Researcher: The surface this antibody Fv covers is a helical stretch and a neighbouring loop on the target, Bacteriocin-protection, YdeI or OmpD-Associated.

Target sequence: MPDDIRKALKDRGLYGKYEERPPYQQNDYIGWIDQAKREGTRDKRIRHMLDELEAGGLYMKTRWTG

Starting Fv: VH: QVQLQQPGAELVKPGASVKLSCKASGYTFTPGRYHWVKQRPGRGLEWIGRILESVGWTKYNEKFKSKATLTVDKPSSTAYMQLSSLTSEDSAVYYCARNPPDDPDLGAYWGQGTTVTVSS VL: QAVVTQESALTTSPGETVTLTCRSSTGFSKKGHVANWVQEKPDHLFTGLIGGTSKRAPGVPARFSGSLIGNKAALTITGAQTEDEAIYFCALEYNLTWVFGGGTKLTVL

Predicted structure:
Amino acid sequence: MPDDIRKALKDRGLYGKYEERPPYQQNDYIGWIDQAKREGTRDKRIRHMLDELEAGGLYMKTRWTG
Amino acid sequence: QVQLQQPGAELVKPGASVKLSCKASGYTFTPGRYHWVKQRPGRGLEWIGRILESVGWTKYNEKFKSKATLTVDKPSSTAYMQLSSLTSEDSAVYYCARNPPDDPDLGAYWGQGTTVTVSS
Amino acid sequence: QAVVTQESALTTSPGETVTLTCRSSTGFSKKGHVANWVQEKPDHLFTGLIGGTSKRAPGVPARFSGSLIGNKAALTITGAQTEDEAIYFCALEYNLTWVFGGGTKLTVL
């Protein structure tokens, strides 16, 4: 896990919620964030992941039932 | 329950491009994950790439990165793959596969495939 | 670049348990690899059986199960039936990419 993503998860108290997600969601979030070529896009994708982890029931704008 | 409709055949000239369609039906409107697969006789299956419908995020097999372009049209529930600069090596059956709407880890539903024939 | 290896052919009988395996040439990490299993029947009829290494697709008979055994992915058919005669492909997912194995032809005599 990249250090900036780990820090963002811990700063928001969402590391535990991230670890509760299925492996495919964890891998997809990291891969999606890392694929960003620009730092601004990377930051937006990190915030998007954090918002979905906080809200629950969402994975990359897709409803999921756990 | 999910059905994926693909055209049966496409006949194309060398050097041209073709855009293959994969129309999904029989499910809720939850966005999905589409995979594209190439099959040639005696060569097994080759994964081309996948697209996450909800955000348009793609991941490609490096072998196909300059050959294939994946897109999706959410309103029509149709995934597309464009193949460019066609040669005889691109003659194959091309399948789309889609995961169930709310669990991408489950096994995928498969289309019947489109046979692409590149003829000189 | 990884090569995924499957048995080329296996023969079983109705009622027997048979296990198909799937191995990556670059090694297998149960943390980093996910196996998917697909059945091909005549006339290019493909059915996704297992995703997420062990999750059965809706409508797939319970006799099909997926697991990890050592450093290999495995598809087990408990109580094989004559209609299970087919070609079985695995696709190993690593770093968001899939690599298909060459397929296993299962004969049920």

Modeller: Every structure here is computed, and each effect comes from comparing predicted interfaces, not from measurement. H: and L: mark the binder's heavy and light chains, each numbered sequentially; unprefixed residues are the target's.

Researcher: Is H:V55L harmful or helpful to the complex?

Modeller: Neither; it is predicted to be roughly neutral. In CDR-H2, valine rests against M60 and K61. The longer leucine also reaches W32, and H:P31 meets T62, without evident benefit. The starting design remains the current lead.

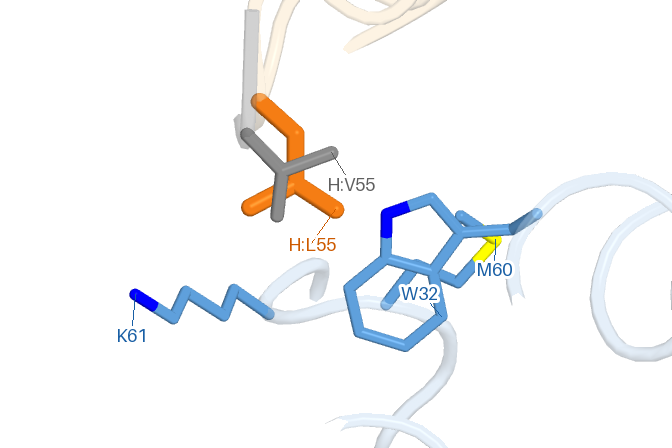
H:V55L beside W32, M60 and K61, with the old side chain gray, the new one orange and target residues blue. Only one of the repeated predictions is pictured each time, with dashes for its possible hydrogen bonds; the text goes by what most predictions agree on, which may be fewer bonds.

Researcher: What consequence does L:L96N have for binding?

Modeller: Predicted binding becomes stronger, making this the current lead. The CDR-L3 leucine lies against N27 and G31, whereas asparagine hydrogen-bonds to D28 and the N27 backbone. A small amide probably suits this polar patch of helix. H:P104 also gains contact with Y59, T62 and W64.

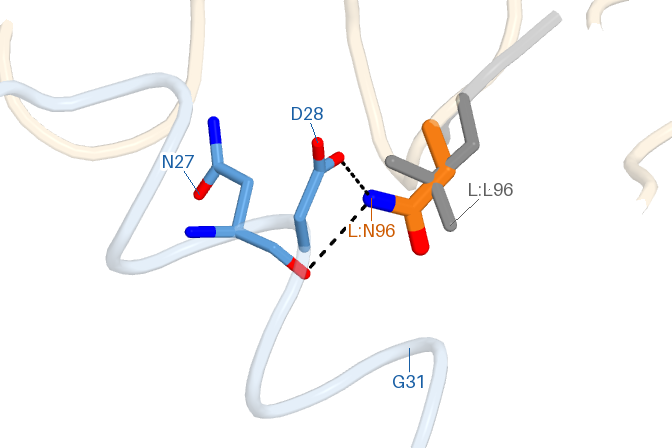
L:L96N with N27, D28 and G31.

Researcher: By your best estimate, does L:V34Y strengthen, weaken or preserve binding?

Modeller: Preserves it, by this prediction, so valine stays. Both side chains touch P23 from CDR-L1, and the ring finds no new partner. The salt bridge from H:R50 to D28 disappears, apparently at little cost.

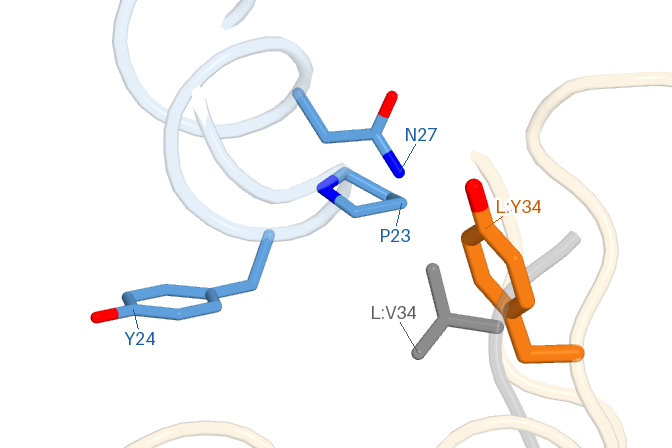
L:V34Y with P23, Y24 and N27.

Researcher: So if I introduce H:R33W, does binding go down?

Modeller: Yes, predicted binding drops sharply. The CDR-H1 arginine forms a salt bridge with D28, and with tryptophan the binder cannot be placed reliably. A bulky, uncharged ring seems a poor replacement in these surroundings.

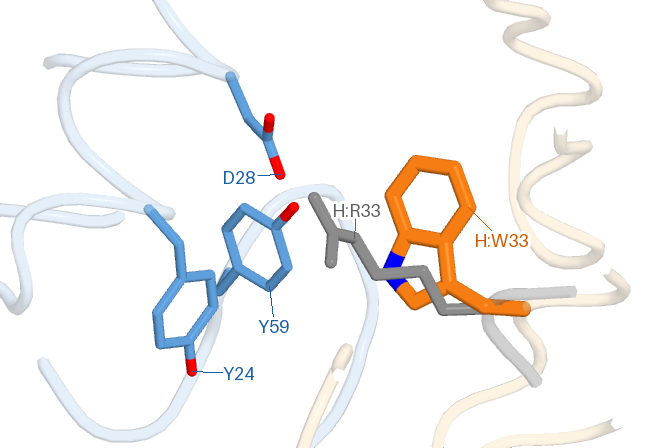
H:R33W with Y24, D28 and Y59.

Researcher: Does L:N96W help or harm the complex?

Modeller: It is predicted to harm it. Tryptophan keeps the hydrogen bonds to N27 and D28 and adds packing against N27 and G31. However, H:R50 loses D28, and H:S54 loses K61 and T62, so the bulk may disturb how the heavy chain sits.

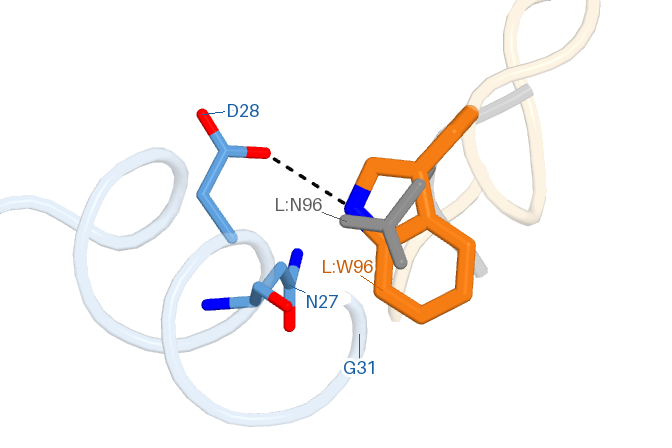
L:N96W with N27, D28 and G31.

Researcher: What does H:K59D do to binding?

Modeller: Modelled binding becomes much weaker. This CDR-H2 lysine has no consistent target contact, yet aspartate leaves no dependable arrangement of the complex. Repulsion from the acidic D28 is plausible, though the contacts don't establish it.

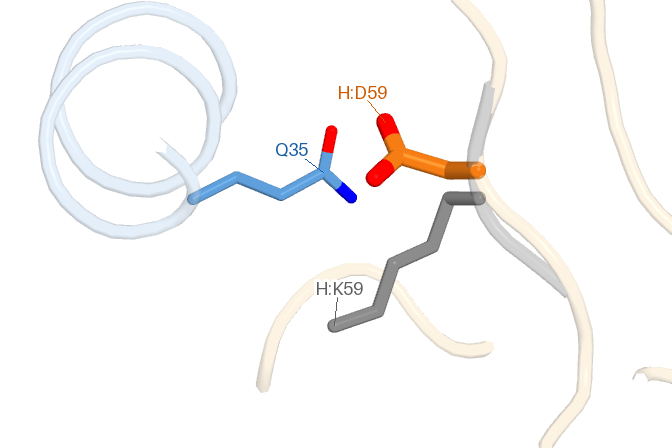
H:K59D overlaid on the earlier design's pose, with Q35.

Researcher: Would you estimate that H:R33W+H:V55L+L:V34Y strengthens, weakens or preserves binding?

Modeller: Weakens it greatly, by this prediction. In the current lead, H:R33 pairs with D28, H:V55 covers W32, M60 and K61, and L:V34 touches P23. The variant has no trustworthy placement. H:R33W is the likeliest cause, since alone it is similarly damaging while the others are neutral.

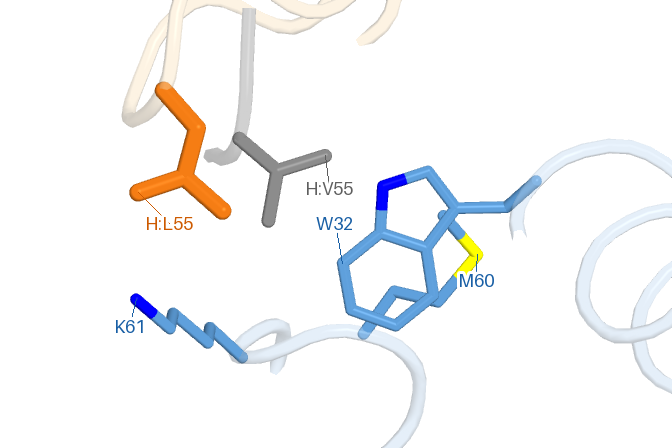
H:V55L overlaid on the earlier design's pose, with W32, M60 and K61.

Researcher: If I introduce H:D102P, does binding fall?

Modeller: No, it is expected to hold steady, and the current lead stands. The CDR-H3 aspartate makes a salt bridge with R63 and touches T65. Proline only grazes Y24 and W64, and H:P104 loses Y59, T62 and W64. Those loop contacts appear dispensable.

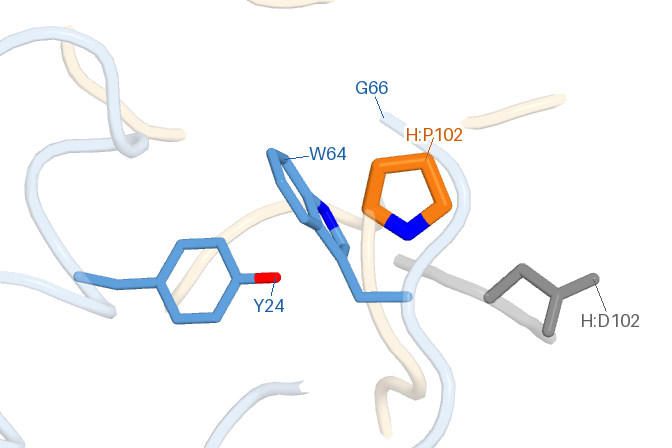
H:D102P with Y24, W64 and G66, the old binder overlaid on the new pose.

Researcher: Is H:R33W+H:W57F+H:D105P harmful or helpful?

Modeller: Neither; the prediction is roughly neutral, so it isn't carried forward. The binder shifts, and H:W33 lies against Y24 and Y59 instead of pairing with D28. In CDR-H2, H:F57 keeps tryptophan's packing on D28, G31, W32, Q35 and M60, without the Q35 hydrogen bond. In CDR-H3, H:P105 gives up Y24. The accompanying substitutions seem to offset H:R33W, perhaps through that shift, but their roles can't be separated.

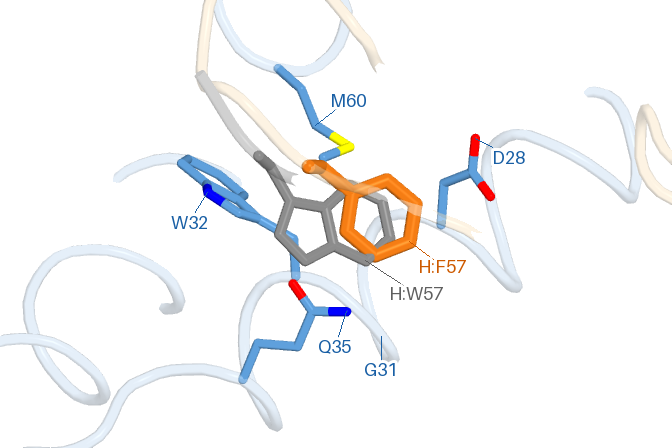
H:W57F with D28, G31, W32, Q35 and M60.

Researcher: What consequence does H:P31D have?

Modeller: Predicted binding becomes weaker. The CDR-H1 proline skims T62, and aspartate merely brushes K61 and T62, forming no salt bridge. H:P104 loses the same contacts as in the neutral H:D102P design, so contacts don't explain this. Proline's rigidity may support CDR-H1.

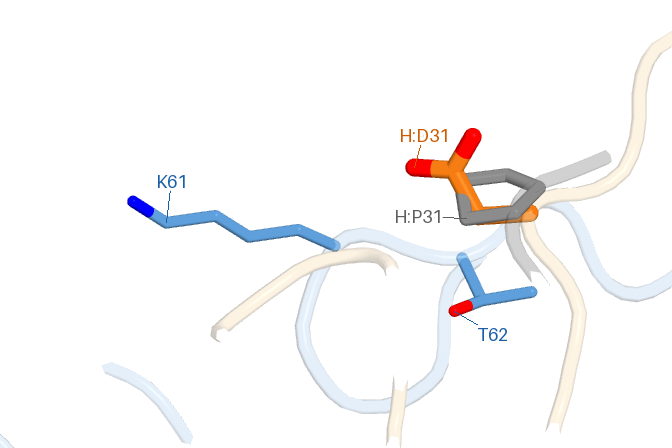
H:P31D with K61 and T62.

Researcher: What is your best estimate for H:D102E+H:P104I+L:E93F?

Modeller: It weakens computed binding considerably. H:E102 lacks the R63 salt bridge, and H:I104 loses proline's contacts with Y24, Y59, T62 and W64. In CDR-L3, L:F93 removes a negative charge near D28 and meets P23 and Y24, which sounds favorable, but the binder moves and H:R33 loses its salt bridge. No single substitution can be blamed.

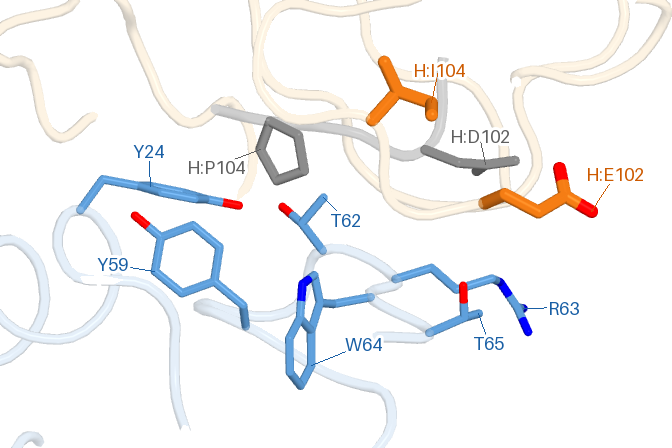
H:D102E+H:P104I with Y24, Y59, T62, R63, W64 and T65.

Researcher: So with H:W57F+H:P101V+H:D102S, does binding go down?

Modeller: No, predicted binding goes up greatly, and this becomes the current lead. H:F57 still covers D28, G31, W32 and Q35, giving up M60 and the Q35 hydrogen bond. H:V101 nestles against Y59 and T62, where proline had no stable contact. H:S102 trades R63 and T65 for a hydrogen bond from its backbone to Y24. CDR-H3 may fit better this way, but the gain belongs to the combination.

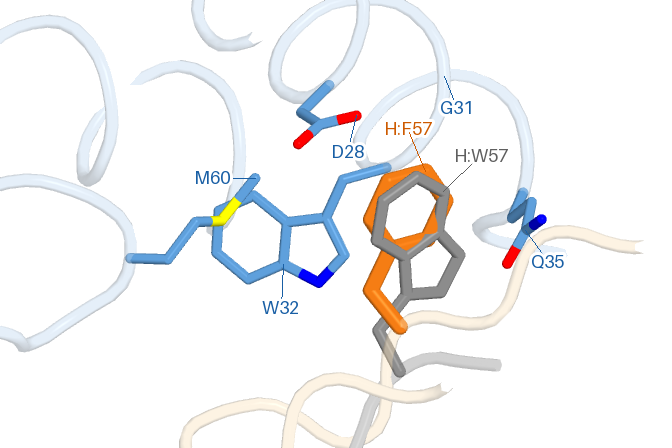
H:W57F with D28, G31, W32, Q35 and M60.

Researcher: Is H:L52F+H:F57I+H:P104N helpful or harmful?

Modeller: Very harmful, in the prediction. In the current lead, H:L52 touches M60, H:F57 covers the helix and H:P104 rests on Y24. The variant yields no reliable structure of the complex. Crowding at M60, losing the flat ring or loosening CDR-H3 could each contribute.

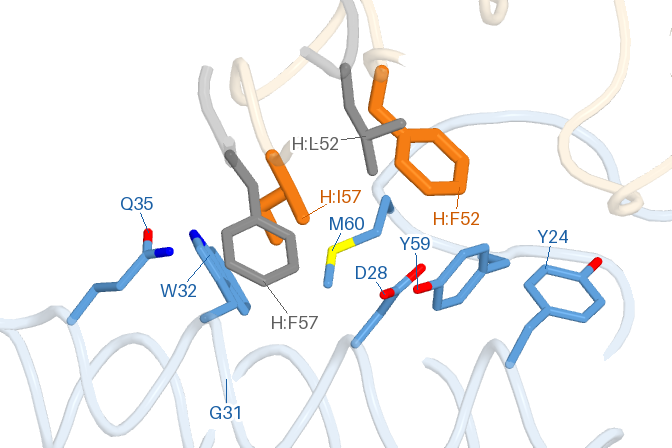
H:L52F+H:F57I with Y24, D28, G31, W32, Q35, Y59 and M60.

Researcher: How does H:S54K affect binding?

Modeller: Modelled binding becomes much weaker. Serine hydrogen-bonds to the M60 backbone. Lysine instead bonds to the K61 backbone and lies against that residue, while H:V55 loses W32. A long, positive side chain probably sits poorly beside the target's own lysine.

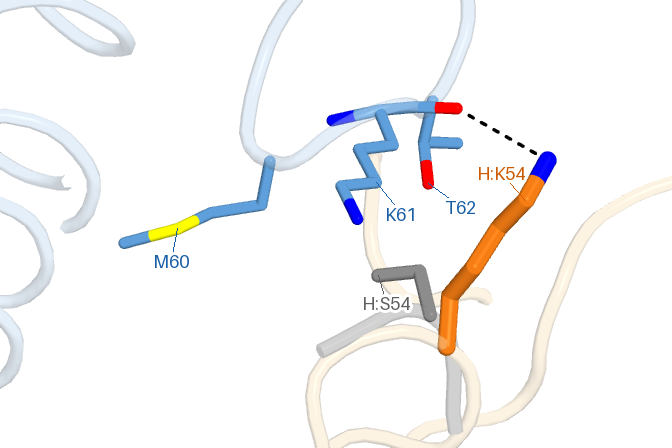
H:S54K with M60, K61 and T62.

Researcher: Do you expect H:S102H to strengthen, weaken or preserve binding?

Modeller: It is expected to preserve it, so serine stays. Histidine keeps the backbone hydrogen bond to Y24, adds one to the R63 backbone and leans on W64. The extra contacts bring no clear advantage.

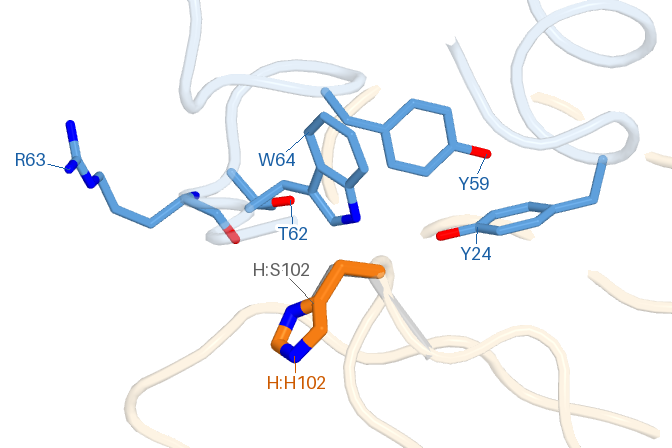
H:S102H with Y24, Y59, T62, R63 and W64.

Researcher: If I introduce H:R33K+H:F57N+H:P104I, does binding go down?

Modeller: Yes, it is predicted to drop steeply, with no dependable placement. H:R33 only brushes Y24, D28 and Y59 in the current lead, whereas H:F57 and H:P104 pack against the helix. A small polar asparagine would probably cover it less well than phenylalanine, but that effect isn't isolated.

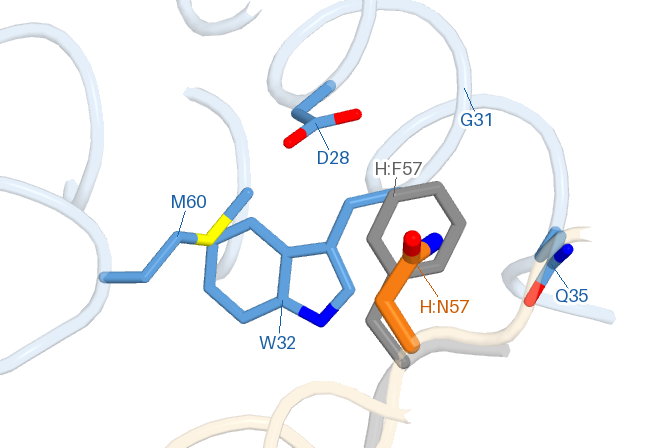
H:F57N overlaid on the earlier design's pose, with D28, G31, W32, Q35 and M60.

Researcher: Which design is best overall?

Modeller: The one carrying L:L96N+H:W57F+H:P101V+H:D102S. It is predicted to bind far better than the start, with a confidently modelled interface.

Its sequence: VH: QVQLQQPGAELVKPGASVKLSCKASGYTFTPGRYHWVKQRPGRGLEWIGRILESVGFTKYNEKFKSKATLTVDKPSSTAYMQLSSLTSEDSAVYYCARNPVSDPDLGAYWGQGTTVTVSS VL: QAVVTQESALTTSPGETVTLTCRSSTGFSKKGHVANWVQEKPDHLFTGLIGGTSKRAPGVPARFSGSLIGNKAALTITGAQTEDEAIYFCALEYNNTWVFGGGTKLTVL

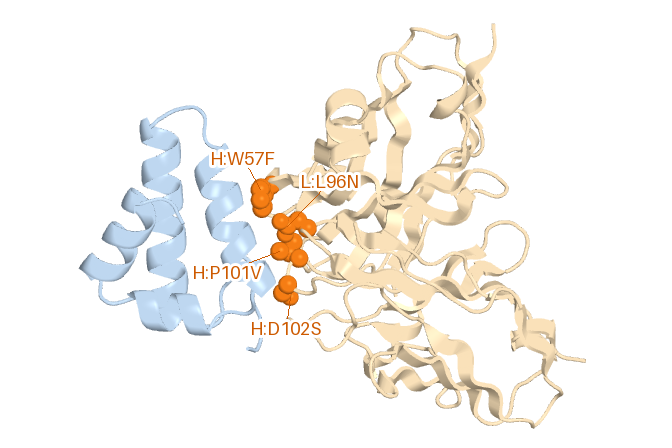
The final complex, with the target pale blue, the binder pale orange and side chains that differ from the start as orange spheres.

Researcher: What does this target want from a binder?

Modeller: The predictions favor an aromatic ring, H:F57, across the helix at G31 and W32, with the H:T58 backbone bonding to Q35. They favor positive charge around D28, supplied in the best design by H:R50 and H:K59. Along the target's loop, they favor aliphatic H:L52 and H:V55 against M60, and small, polar H:S54 at its backbone. In CDR-H3, the favored combination puts H:V101 on Y59 and T62, with H:S102 and H:P104 at Y24, though the serine can be replaced. L:N96 fares better than leucine or tryptophan.

They disfavor aspartate in place of H:K59 or H:P31, lysine in place of H:S54, and H:R33W without compensating substitutions. Every design that removes the ring of H:F57 or replaces H:P104 also fares much worse, although each carries other substitutions too.